The target is the sulfur carrier protein ThiS from an unclassified Flavobacterium.

Target sequence: MTSMVPFLGQLVAIPKVEPRFNTALNQLNSKGMELKINNQNKHFASSNLTVQALLDLEIPEKQNGIAIAINDTVIPKSNWNSHPLKETDTVLIISATQGG

Starting antibody Fv, numbered sequentially along each chain: VH: EVQLVQSGAEVKKPGESLKISCKGSGYTFTNDWISWVRQMPGKGLEWMGFIILNIGFTNYAPSFQGQVTISADKSISTAYLQWSSLKASDTAMYYCARLNLKGDYFALDSWGQGTLVTVSS VL: DIQMTQSPSSLSASVGDRVTITCRASQSIDKELAWYQQKPGKAPKLLIYAADNLESGVPSRFSGSGSGTDFTLTISSLQPEDFATYYCQQHDDFPFTFGQGTKVEIK

In silico complex, binder last:
């Protein structure tokens, strides 16, 4: 979204525009990351996520008894900290069922 | 109670295809993770991978990736293990087992009776 | 892959003996460990989950202990029906590897 300057077509460089409006424009124009997680699109402010960083956001408490797959490939826990995520990735987070 | 019933023993020749089954009963099979475990004659247990029945998602141990196909038909509560071209080294007992959480920890808490597959000329 | 090493590979013992089997992981697996019993011609059976929790219906003479890399299965007083092969398995990371097994035989 370009800066709406209803006065005279002046450029975004006009510092008299309210700072909150400029911040909102920067956030609307900034690259975050959109990921498909369990068939739902989600937006993240960071464009640089690893599998571990994603899991810390999505499952902040206990990460036992789960599997995470990126594009149908399970990522071993030993690789969670080093596996980068891309916007084209499909993420599946699966929890095992409690026994009896 | 949970029961896993496997298909019967198979005697095959190298190069033939085979699909063996593991049918669950006694509860809803919807979110269950079914693992396959190989035991070659006189050897120990080897974990091959799993399938989540209701969504068909599979995972393979690296040594079995590309060697077998794990699949399911959730409408009949059945998991499958399949070879497109059997080798003599595929001769083994094959178990299916339910991978569940006990408390917060995984365990194979229910096992099928096993399917003996013999591959010989 | 996480390697699981059992000791001993086999042992001979008499009824009434105290039997100890160890399992070592190649890296810390916390308490993500289970023990199984397999009798000849039969499917394995879950004995212990989460390193030290006894599965329902398993006799109290079986116990597990350990955390991290070193784990022990103990049979306090061996019974005739306990002659079998015992396996540990880790569930910390895929693939969920087994130990090579410990065969317990009649002395």
């Amino acid at each position: 979204m370009t800066s709406m300057v209803p006065f005279l077509g002046q450029l975004v460089a006009i510092p008299k525009v309210e700072p909150r409006f400029n911040t909102a424009l920067n956030q609307l124009n900034s690259k975050g990351m959109e990921l498909k997680i369990n068939n739902q699109n989600k937006h993240f402010a960071s464009s640089n996520l690893t599998v571990q960083a994603l899991l810390d956001l999505e499952i902040p408490e206990k990460q036992n008894g789960i599997a995470i797959a990126i594009n149908d490939t399970v990522i071993p826990k030993s690789n969670w900290n080093s596996h980068p995520l891309k916007e084209t990735d499909t993420v599946l987070i699966i929890s095992a069922t409690q026994g009896g | 109670e949970v029961q896993l019933v496997q298909s019967g023993a198979e005697v095959k020749k190298p190069g033939e295809s085979l699909k063996i089954s593991c049918k669950g009963s006694g509860y809803t099979f919807t979110n269950d993770w079914i693992s396959w475990v190989r035991q070659m004659p006189g050897k120990g247990l080897e974990w091959m991978g799993f399938i989540i029945l209701n969504i068909g998602f599979t995972n393979y141990a690296p040594s079995f990736q590309g060697q077998v196909t794990i699949s399911a038909d959730k409408s009949i509560s059945t998991a499958y293990l399949q070879w497109s071209s059997l080798k003599a080294s595929d001769t083994a007992m094959y178990y299916c087992a339910r991978l569940n959480l006990k408390g917060d920890y995984f365990a194979l808490d229910s096992w099928g009776q096993g399917t003996l597959v013999t591959v010989s000329s | 892959d996480i390697q699981m090493t059992q000791s001993p590979s086999s042992l001979s013992a008499s009824v009434g003996d105290r039997v100890t089997i160890t399992c070592r992981a190649s890296q810390s697996i916390d308490k993500e460990l289970a023990w199984y019993q397999q009798k000849p011609g039969k499917a394995p059976k879950l004995l212990i989950y989460a390193a030290d929790n006894l599965e329902s219906g398993v006799p109290s003479r079986f116990s597990g202990s350990g955390s991290g890399t070193d784990f022990t299965l103990t049979i306090s007083s061996l019974q005739p029906e306990d002659f079998a092969t015992y396996y540990c398995q880790q569930h910390d990371d895929f693939p969920f590897t087994f130990g090579q097994g410990t065969k317990v035989e009649i002395k």

All structures and binding effects described here are computed predictions, with none measured in a laboratory.

## Mutant 1

Heavy-chain Asn31Asp/Phe57Ile/Leu101Ser is predicted to bind the target far more tightly than the starting design. Yet each edited position gives something up. Asp31 loses a backbone hydrogen bond to target Thr97. Ile57 keeps only target Asp72 from the largely hydrophobic patch that phenylalanine covers. Ser101 still rests on target Ala96, but lacks leucine's wider packing and its backbone hydrogen bonds with target Thr97 and Gly99.

The gains lie nearby in CDR-H3. Although heavy-chain Gly103 releases target Gln98, heavy-chain Asp104 forms a backbone hydrogen bond with target Gly65, and its neighbours Tyr105 and Phe106 reach target Asn64 and Ile66. A small serine may let the loop settle against this stretch, though no edit is isolated. This mutant becomes the baseline.

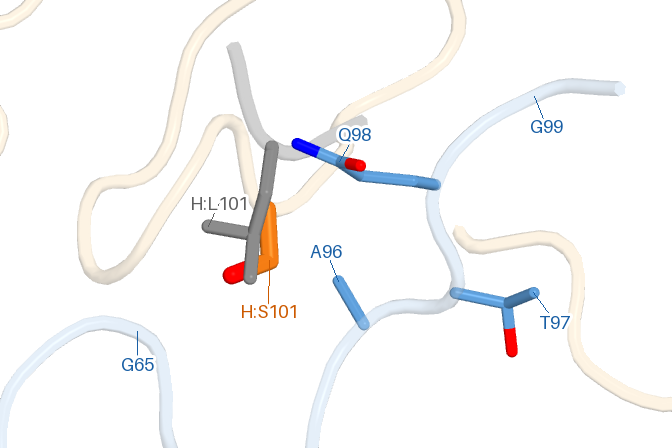
Heavy-chain Leu101Ser beside target Gly65 and Ala96 to Gly99, with the old side chain gray, the new one orange and the target blue. The close-ups each come from a single predicted structure, whose polar contacts are dashed; the text follows the consensus of the predictions, so the two can differ.

## Mutant 2

Heavy-chain Gly103Tyr/Phe106Tyr with light-chain Asp93Tyr is computed to be strongly unfavorable, and the baseline stays. No reliable pose emerges, so only the old contacts offer clues. Heavy-chain Phe106 lies against target Gly65, Ile66 and Ala96, where an added hydroxyl may be hard to bury. Light-chain Asp93 hydrogen-bonds to target Ser78 and the backbone of Lys77 and Ser78, a role tyrosine would struggle to fill. Replacing heavy-chain Gly103 could also restrict the loop.

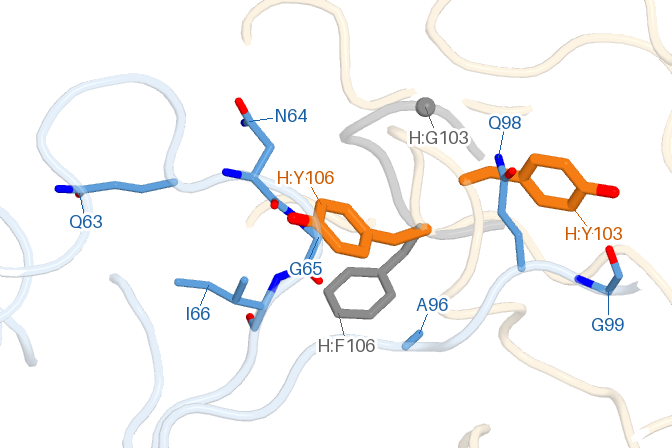
Heavy-chain Phe106Tyr/Gly103Tyr laid onto the baseline pose, near target Gln63 to Ile66, Ala96 and Gln98.

## Mutant 3

Heavy-chain Arg98Val with light-chain Glu32Phe/Phe94Tyr is expected to leave the antibody binding far less tightly, and is dropped. Light-chain Phe32 packs against target Asn64 but cannot make glutamate's hydrogen bond to it. Light-chain Tyr94 keeps target Val74 while trading Ala67 for Pro76. Despite gains elsewhere, heavy-chain Asp104 and Tyr105 lose their hold on target Gly65 and Asn64. Heavy-chain position 98 has no lasting target contact before or after, so any effect there is probably indirect.

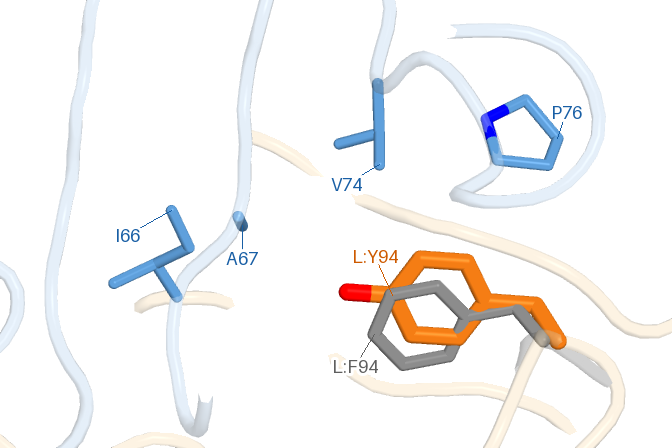
Light-chain Phe94Tyr near target Ile66, Ala67, Val74 and Pro76, with the old binder laid onto the new pose.

## Mutant 4

When heavy-chain Ser101Asp/Phe106Tyr and light-chain Glu32Tyr enter the baseline, predicted binding declines sharply, so none is kept. The complex cannot be placed with confidence. Aspartate would bring a charge to where heavy-chain Ser101 meets the nonpolar target Ala96, and light-chain Tyr32 may forfeit the hydrogen bond to target Asn64. Heavy-chain Tyr106 again accompanies a loss, though its own share is unknown.

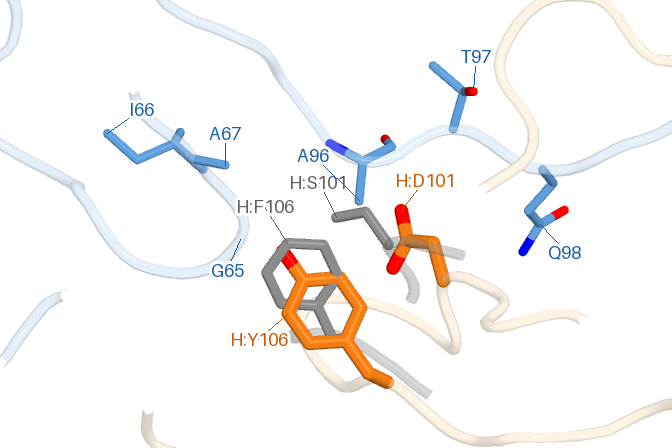
Heavy-chain Phe106Tyr/Ser101Asp near target Gly65 to Ala67 and Ala96 to Gln98.

## Mutant 5

Heavy-chain Phe106Leu with light-chain Asp92Glu/Asp93Glu greatly decreases predicted affinity and is discarded. In the baseline, light-chain Asp92 forms a salt bridge with target Lys77, while light-chain Asp93 bonds to the helical backbone there. Glutamate preserves the charge but adds a carbon, which could misalign such short-range bonds. Leucine also removes the flat ring lying over target Gly65. Without a dependable pose, both explanations are tentative.

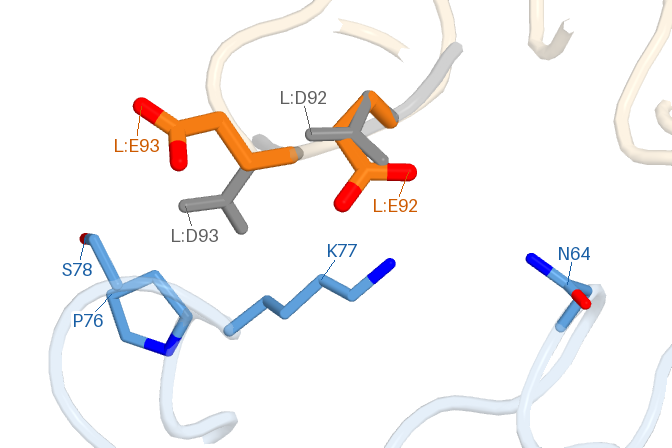
Light-chain Asp93Glu/Asp92Glu laid onto the baseline pose, near target Asn64, Pro76, Lys77 and Ser78.

## Mutant 6

Following heavy-chain Trp33Phe/Gly103Asp/Asp104Gly, predicted binding is essentially unaltered, and the baseline stands. Phe33 covers the same target residues as tryptophan, Ala67 and Ile94 to Ala96, suggesting that a smaller ring suffices. Heavy-chain Gly104 loses the salt bridge to target Lys62 but keeps the backbone bond with target Gly65, which needs no side chain. Heavy-chain Asp103 adds a backbone hydrogen bond to that lysine, perhaps compensating.

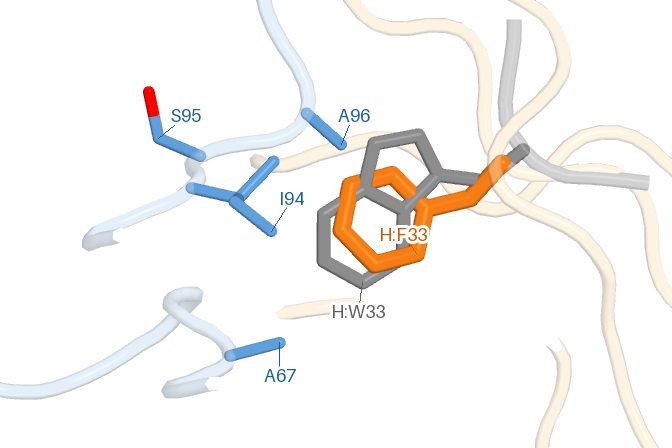
Heavy-chain Trp33Phe with target Ala67, Ile94, Ser95 and Ala96.

## Mutant 7

With heavy-chain Ser101Thr/Phe106Ser, the antibody is predicted to bind far more loosely, so the pair is left behind. Its pose is uncertain. Both original residues meet target Ala96. Threonine adds a branch that may crowd this spot, while serine in place of phenylalanine probably leaves a gap over target Gly65 and Ile66.

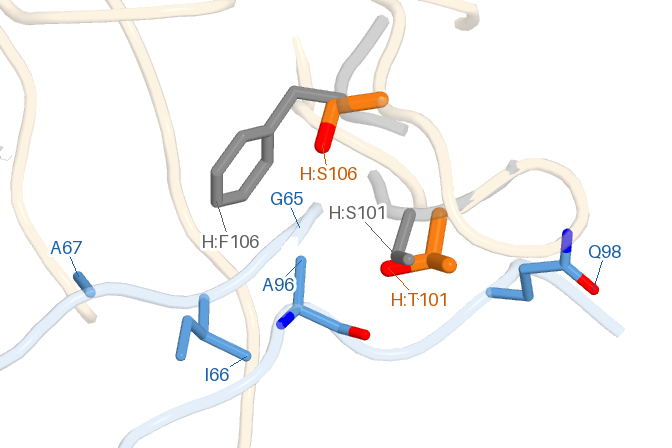
Heavy-chain Ser101Thr/Phe106Ser laid onto the baseline pose, near target Gly65 to Ala67, Ala96 and Gln98.

## Mutant 8

Heavy-chain Ser101Arg with light-chain Asp93Glu/Phe94Leu is modelled as very unfavorable and is not adopted. There is no trustworthy structure to inspect, but a long, charged arginine seems ill suited to serine's place against target Ala96. The light-chain edits could meanwhile disturb the hydrogen bonds at target Lys77 and Ser78 and weaken the packing on target Ala67 and Val74.

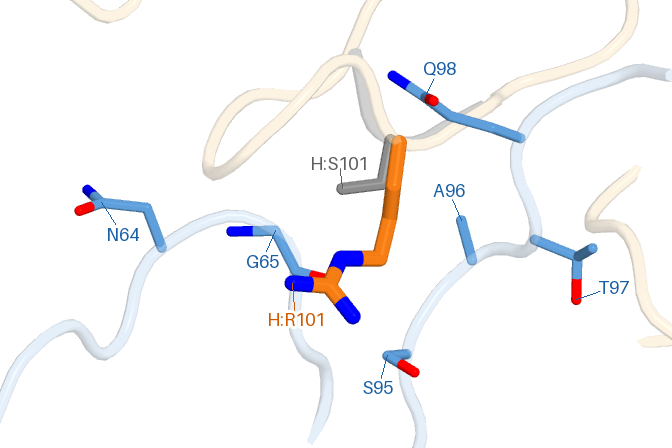
Heavy-chain Ser101Arg laid onto the baseline pose, near target Asn64, Gly65 and Ser95 to Gln98.

## Mutant 9

Heavy-chain Asp31Asn/Trp33Phe/Asn54Glu is expected to leave binding less tight, and the baseline is retained. The restored Asn31 only grazes target Ser95 and Ala96, and heavy-chain Phe33 keeps tryptophan's partners. Heavy-chain position 54 has no stable contact in either form. Light-chain Phe94 slips off target Ala67, but otherwise the contacts do little to explain the decline.

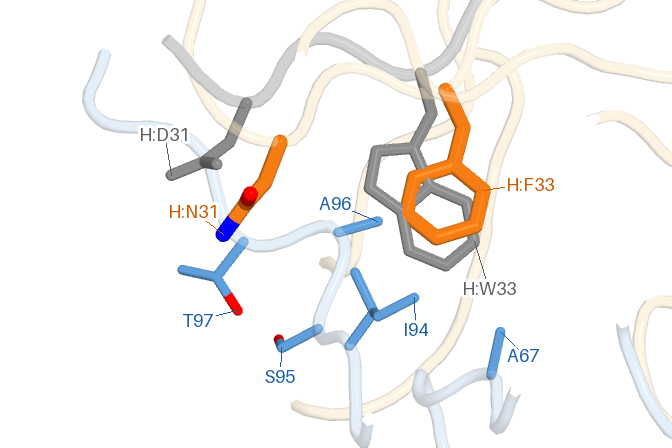
Heavy-chain Trp33Phe/Asp31Asn with target Ala67 and Ile94 to Thr97.

## Mutant 10

When heavy-chain Ser101Val/Asp104Trp and light-chain Asp93Glu are introduced, computed binding falls steeply, and they are set aside. The binding geometry is unresolved. Tryptophan cannot reproduce aspartate's salt bridge to target Lys62, and branched valine may be too wide beside target Ala96. Light-chain Glu93 recurs in a large loss, consistent with length mattering there, though it never acts alone.

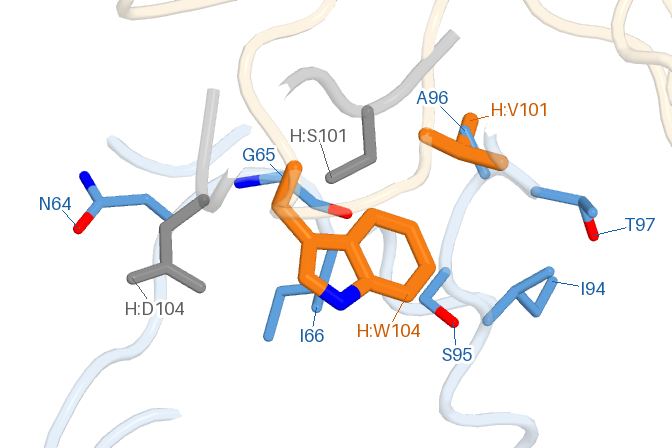
Heavy-chain Asp104Trp/Ser101Val laid onto the baseline pose, near target Asn64 to Ile66 and Ile94 to Thr97.

## Mutant 11

Heavy-chain Trp33Asn/Phe50Leu with light-chain Asp92Gly lowers predicted affinity by a wide margin and goes no further. The model settles on no convincing pose. A small, polar asparagine probably cannot cover target Ala67 and Ile94 as an aromatic ring does, and glycine removes the charge paired with target Lys77. Heavy-chain Phe50 only brushes target Val74, so its part is harder to judge.

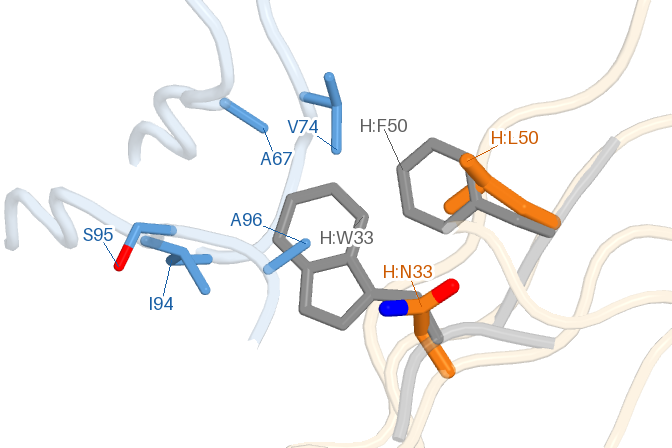
Heavy-chain Trp33Asn/Phe50Leu laid onto the baseline pose, near target Ala67, Val74 and Ile94 to Ala96.

## Mutant 12

Following heavy-chain Trp33Phe/Ile55Tyr/Phe106Trp, predicted binding is enhanced, making this the new baseline. Tyr55 packs against target Leu92 and Ile94, hydrophobic strand residues that isoleucine hardly reaches. Trp106 lays a larger ring over target Gly65, Ile66 and Ala96, while Phe33 keeps its partners except target Ser95.

Heavy-chain Asp31 and Phe50 also gain packing on target Ile94 and Val74, respectively, although light-chain Phe94 leaves target Ala67. Fuller coverage of nonpolar surface plausibly explains the gain, but the credit belongs to the set.

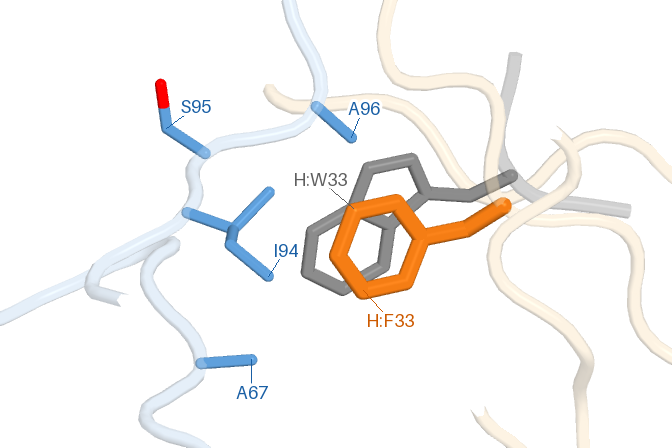
Heavy-chain Trp33Phe beside target Ala67 and Ile94 to Ala96.

## Mutant 13

Heavy-chain Ile57His/Asn100Ile/Ser101Ile is predicted to bind much more loosely, and the baseline holds. His57 adds packing on target Ala69 and Leu92 and a hydrogen bond to the backbone of target Asn71, while Ile100 remains peripheral. Ile101 recovers the backbone bonds with target Thr97 and Gly99 seen with the original leucine, and heavy-chain Asp104 loses its bond with target Gly65. Bulk at position 101 may therefore return the loop to its earlier arrangement. Added contacts need not mean better binding.

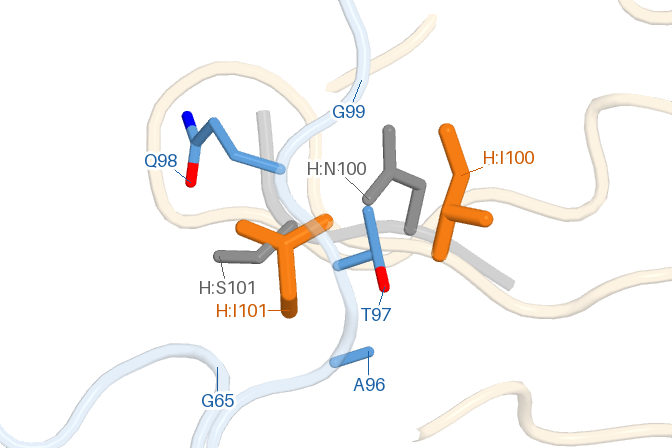
Heavy-chain Ser101Ile/Asn100Ile with target Gly65 and Ala96 to Gly99.

## Mutant 14

Heavy-chain Ile57Phe/Trp106Phe, which restores two starting residues, is strongly unfavorable in the prediction and is not kept. Phe57 regains target Ala69 and Leu92, but heavy-chain Phe50 and Asn59 both lose target Val74. Heavy-chain Phe106 meets the same partners as tryptophan with less surface. The ring at 57 may displace its neighbours, the smaller ring at 106 may fit less fully, or both.

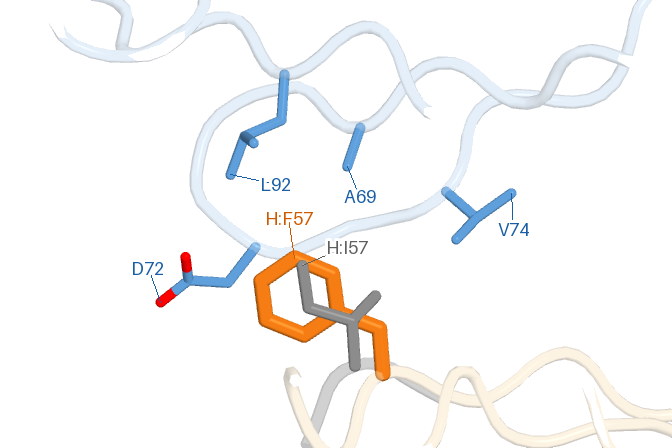
Heavy-chain Ile57Phe with target Ala69, Asp72, Val74 and Leu92.

## Mutant 15

Heavy-chain Tyr55Glu with light-chain Asp93Gly/Phe94Ser is expected to leave binding far weaker, so the baseline remains. No pose is secure, but each edit removes a seemingly well-matched group. Glutamate replaces a ring with a charge beside target Leu92 and Ile94, glycine removes the carboxylate bonded to target Lys77 and Ser78, and serine offers little to cover target Val74.

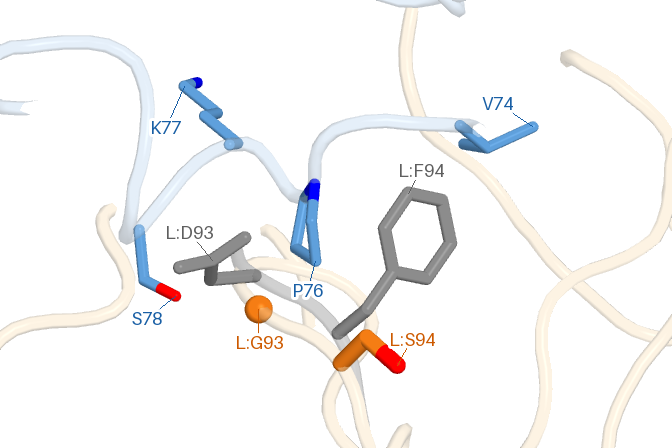
Light-chain Asp93Gly/Phe94Ser with target Val74, Pro76, Lys77 and Ser78.

## Mutant 16

When heavy-chain Asp32Tyr/Asp104His and light-chain Lys31Glu are introduced, predicted binding improves, and all join the baseline. Heavy-chain Tyr32 reaches target Ala96 and Thr97, where aspartate makes no lasting contact. Heavy-chain His104 preserves the backbone bond with target Gly65 and adds packing against target Lys62 and Asn64.

Heavy-chain Ser101 and Tyr105 gain hydrogen bonds to the target's Gly65 backbone and Lys62, respectively, while heavy-chain Asp31 leaves target Ile94. The new rings may help seat the binder against both target loops. Light-chain position 31 shows no consistent contact either way.

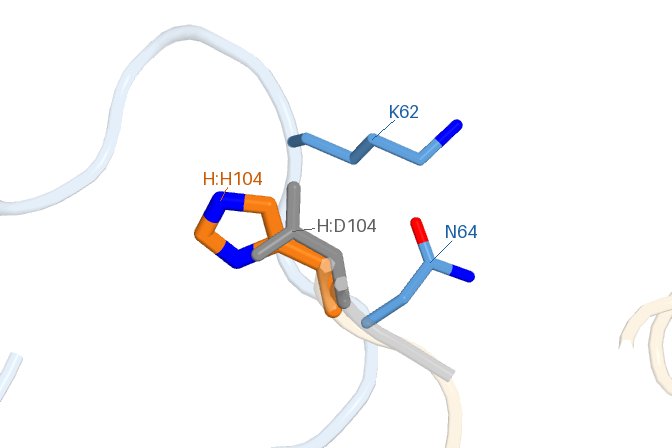
Heavy-chain Asp104His with target Lys62 and Asn64.

## Mutant 17

Heavy-chain Phe33Tyr/Asn100Trp sharply decreases computed affinity and is dropped. Tyr33 loses target Ala67, perhaps because its hydroxyl suits that nonpolar spot poorly. Trp100 packs against target Gln98, whereas asparagine only skims target Ala96 and Thr97. However, heavy-chain Ser101 loses its packing and hydrogen bond at target Gly65, and heavy-chain Phe50 leaves target Val74. The added bulk may be pushing these neighbours out of place.

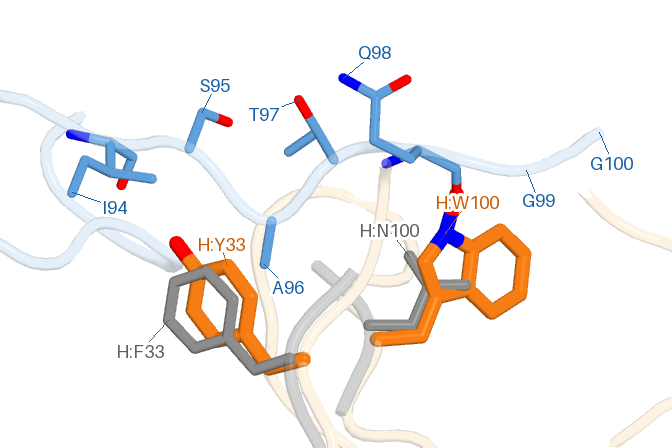
Heavy-chain Phe33Tyr/Asn100Trp with target Ile94 to Gly100.

## Mutant 18

Following heavy-chain Ala107Ser and light-chain His91Val, predicted binding is enhanced, and both edits are carried forward. Neither position contacts the target steadily, before or after. The gains appear in CDR-H1, where the heavy-chain Thr30 backbone hydrogen-bonds to target Gln10, and heavy-chain Asp31 packs against target Gln98 and bonds to the backbone of target Gly99. The edits may adjust how the loops sit, but the contacts do not show how.

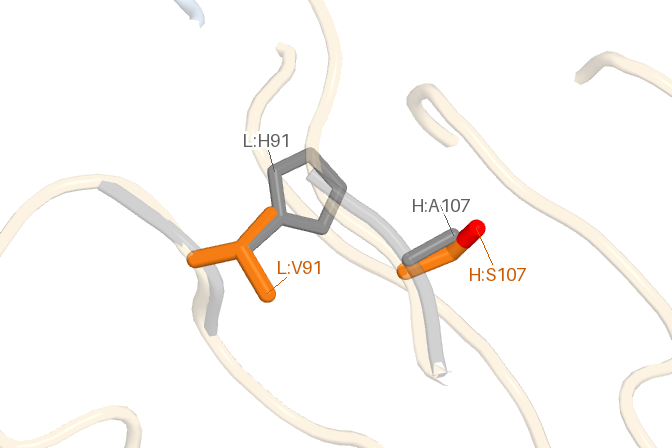
Heavy-chain Ala107Ser and light-chain His91Val, with the old binder laid onto the new pose and no target residue close enough to draw.

## The resulting design

Mutant 18 is the best design overall and is predicted to bind far better than the starting antibody.

Final sequence: VH: EVQLVQSGAEVKKPGESLKISCKGSGYTFTDYFISWVRQMPGKGLEWMGFIILNYGITNYAPSFQGQVTISADKSISTAYLQWSSLKASDTAMYYCARLNSKGHYWSLDSWGQGTLVTVSS VL: DIQMTQSPSSLSASVGDRVTITCRASQSIDEELAWYQQKPGKAPKLLIYAADNLESGVPSRFSGSGSGTDFTLTISSLQPEDFATYYCQQVDDFPFTFGQGTKVEIK

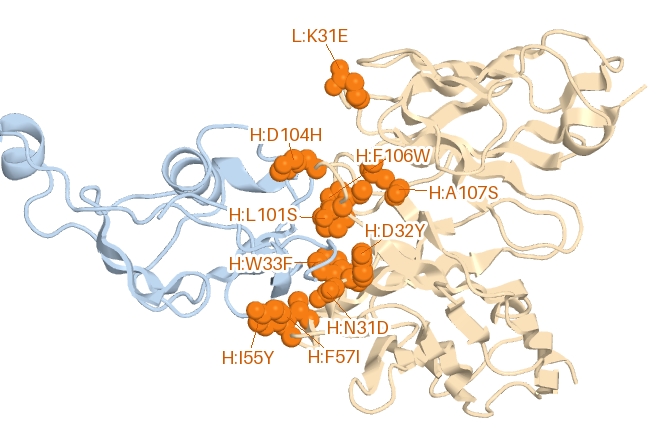
The whole final complex, with the target pale blue, the binder pale orange and side chains that differ from the start as orange spheres.

The predictions favor aromatic cover for the target's nonpolar surface: heavy-chain Phe33 over target Ala67 and Ile94, heavy-chain Tyr55 over target Leu92 and Ile94, heavy-chain Trp106 over target Gly65 to Ala67, and light-chain Phe94 over target Val74. Along the target's loops, they favor rings at heavy-chain Tyr32 and His104 and a small Ser101, with the latter two hydrogen-bonded to the backbone of target Gly65. On the light chain they favor acids, with Glu32 at target Asn64 and the short Asp92 and Asp93 at target Lys77 and Ser78.

On the heavy chain, the predictions argue against anything larger than serine at 101, a ring at 57, asparagine or tyrosine at 33, and tyrosine, leucine or serine at 106. On the light chain, they argue against replacing Phe94 or those acids, even by swapping aspartate for glutamate. Because every mutant combines edits, these preferences are inferred from groups of changes and remain untested one at a time.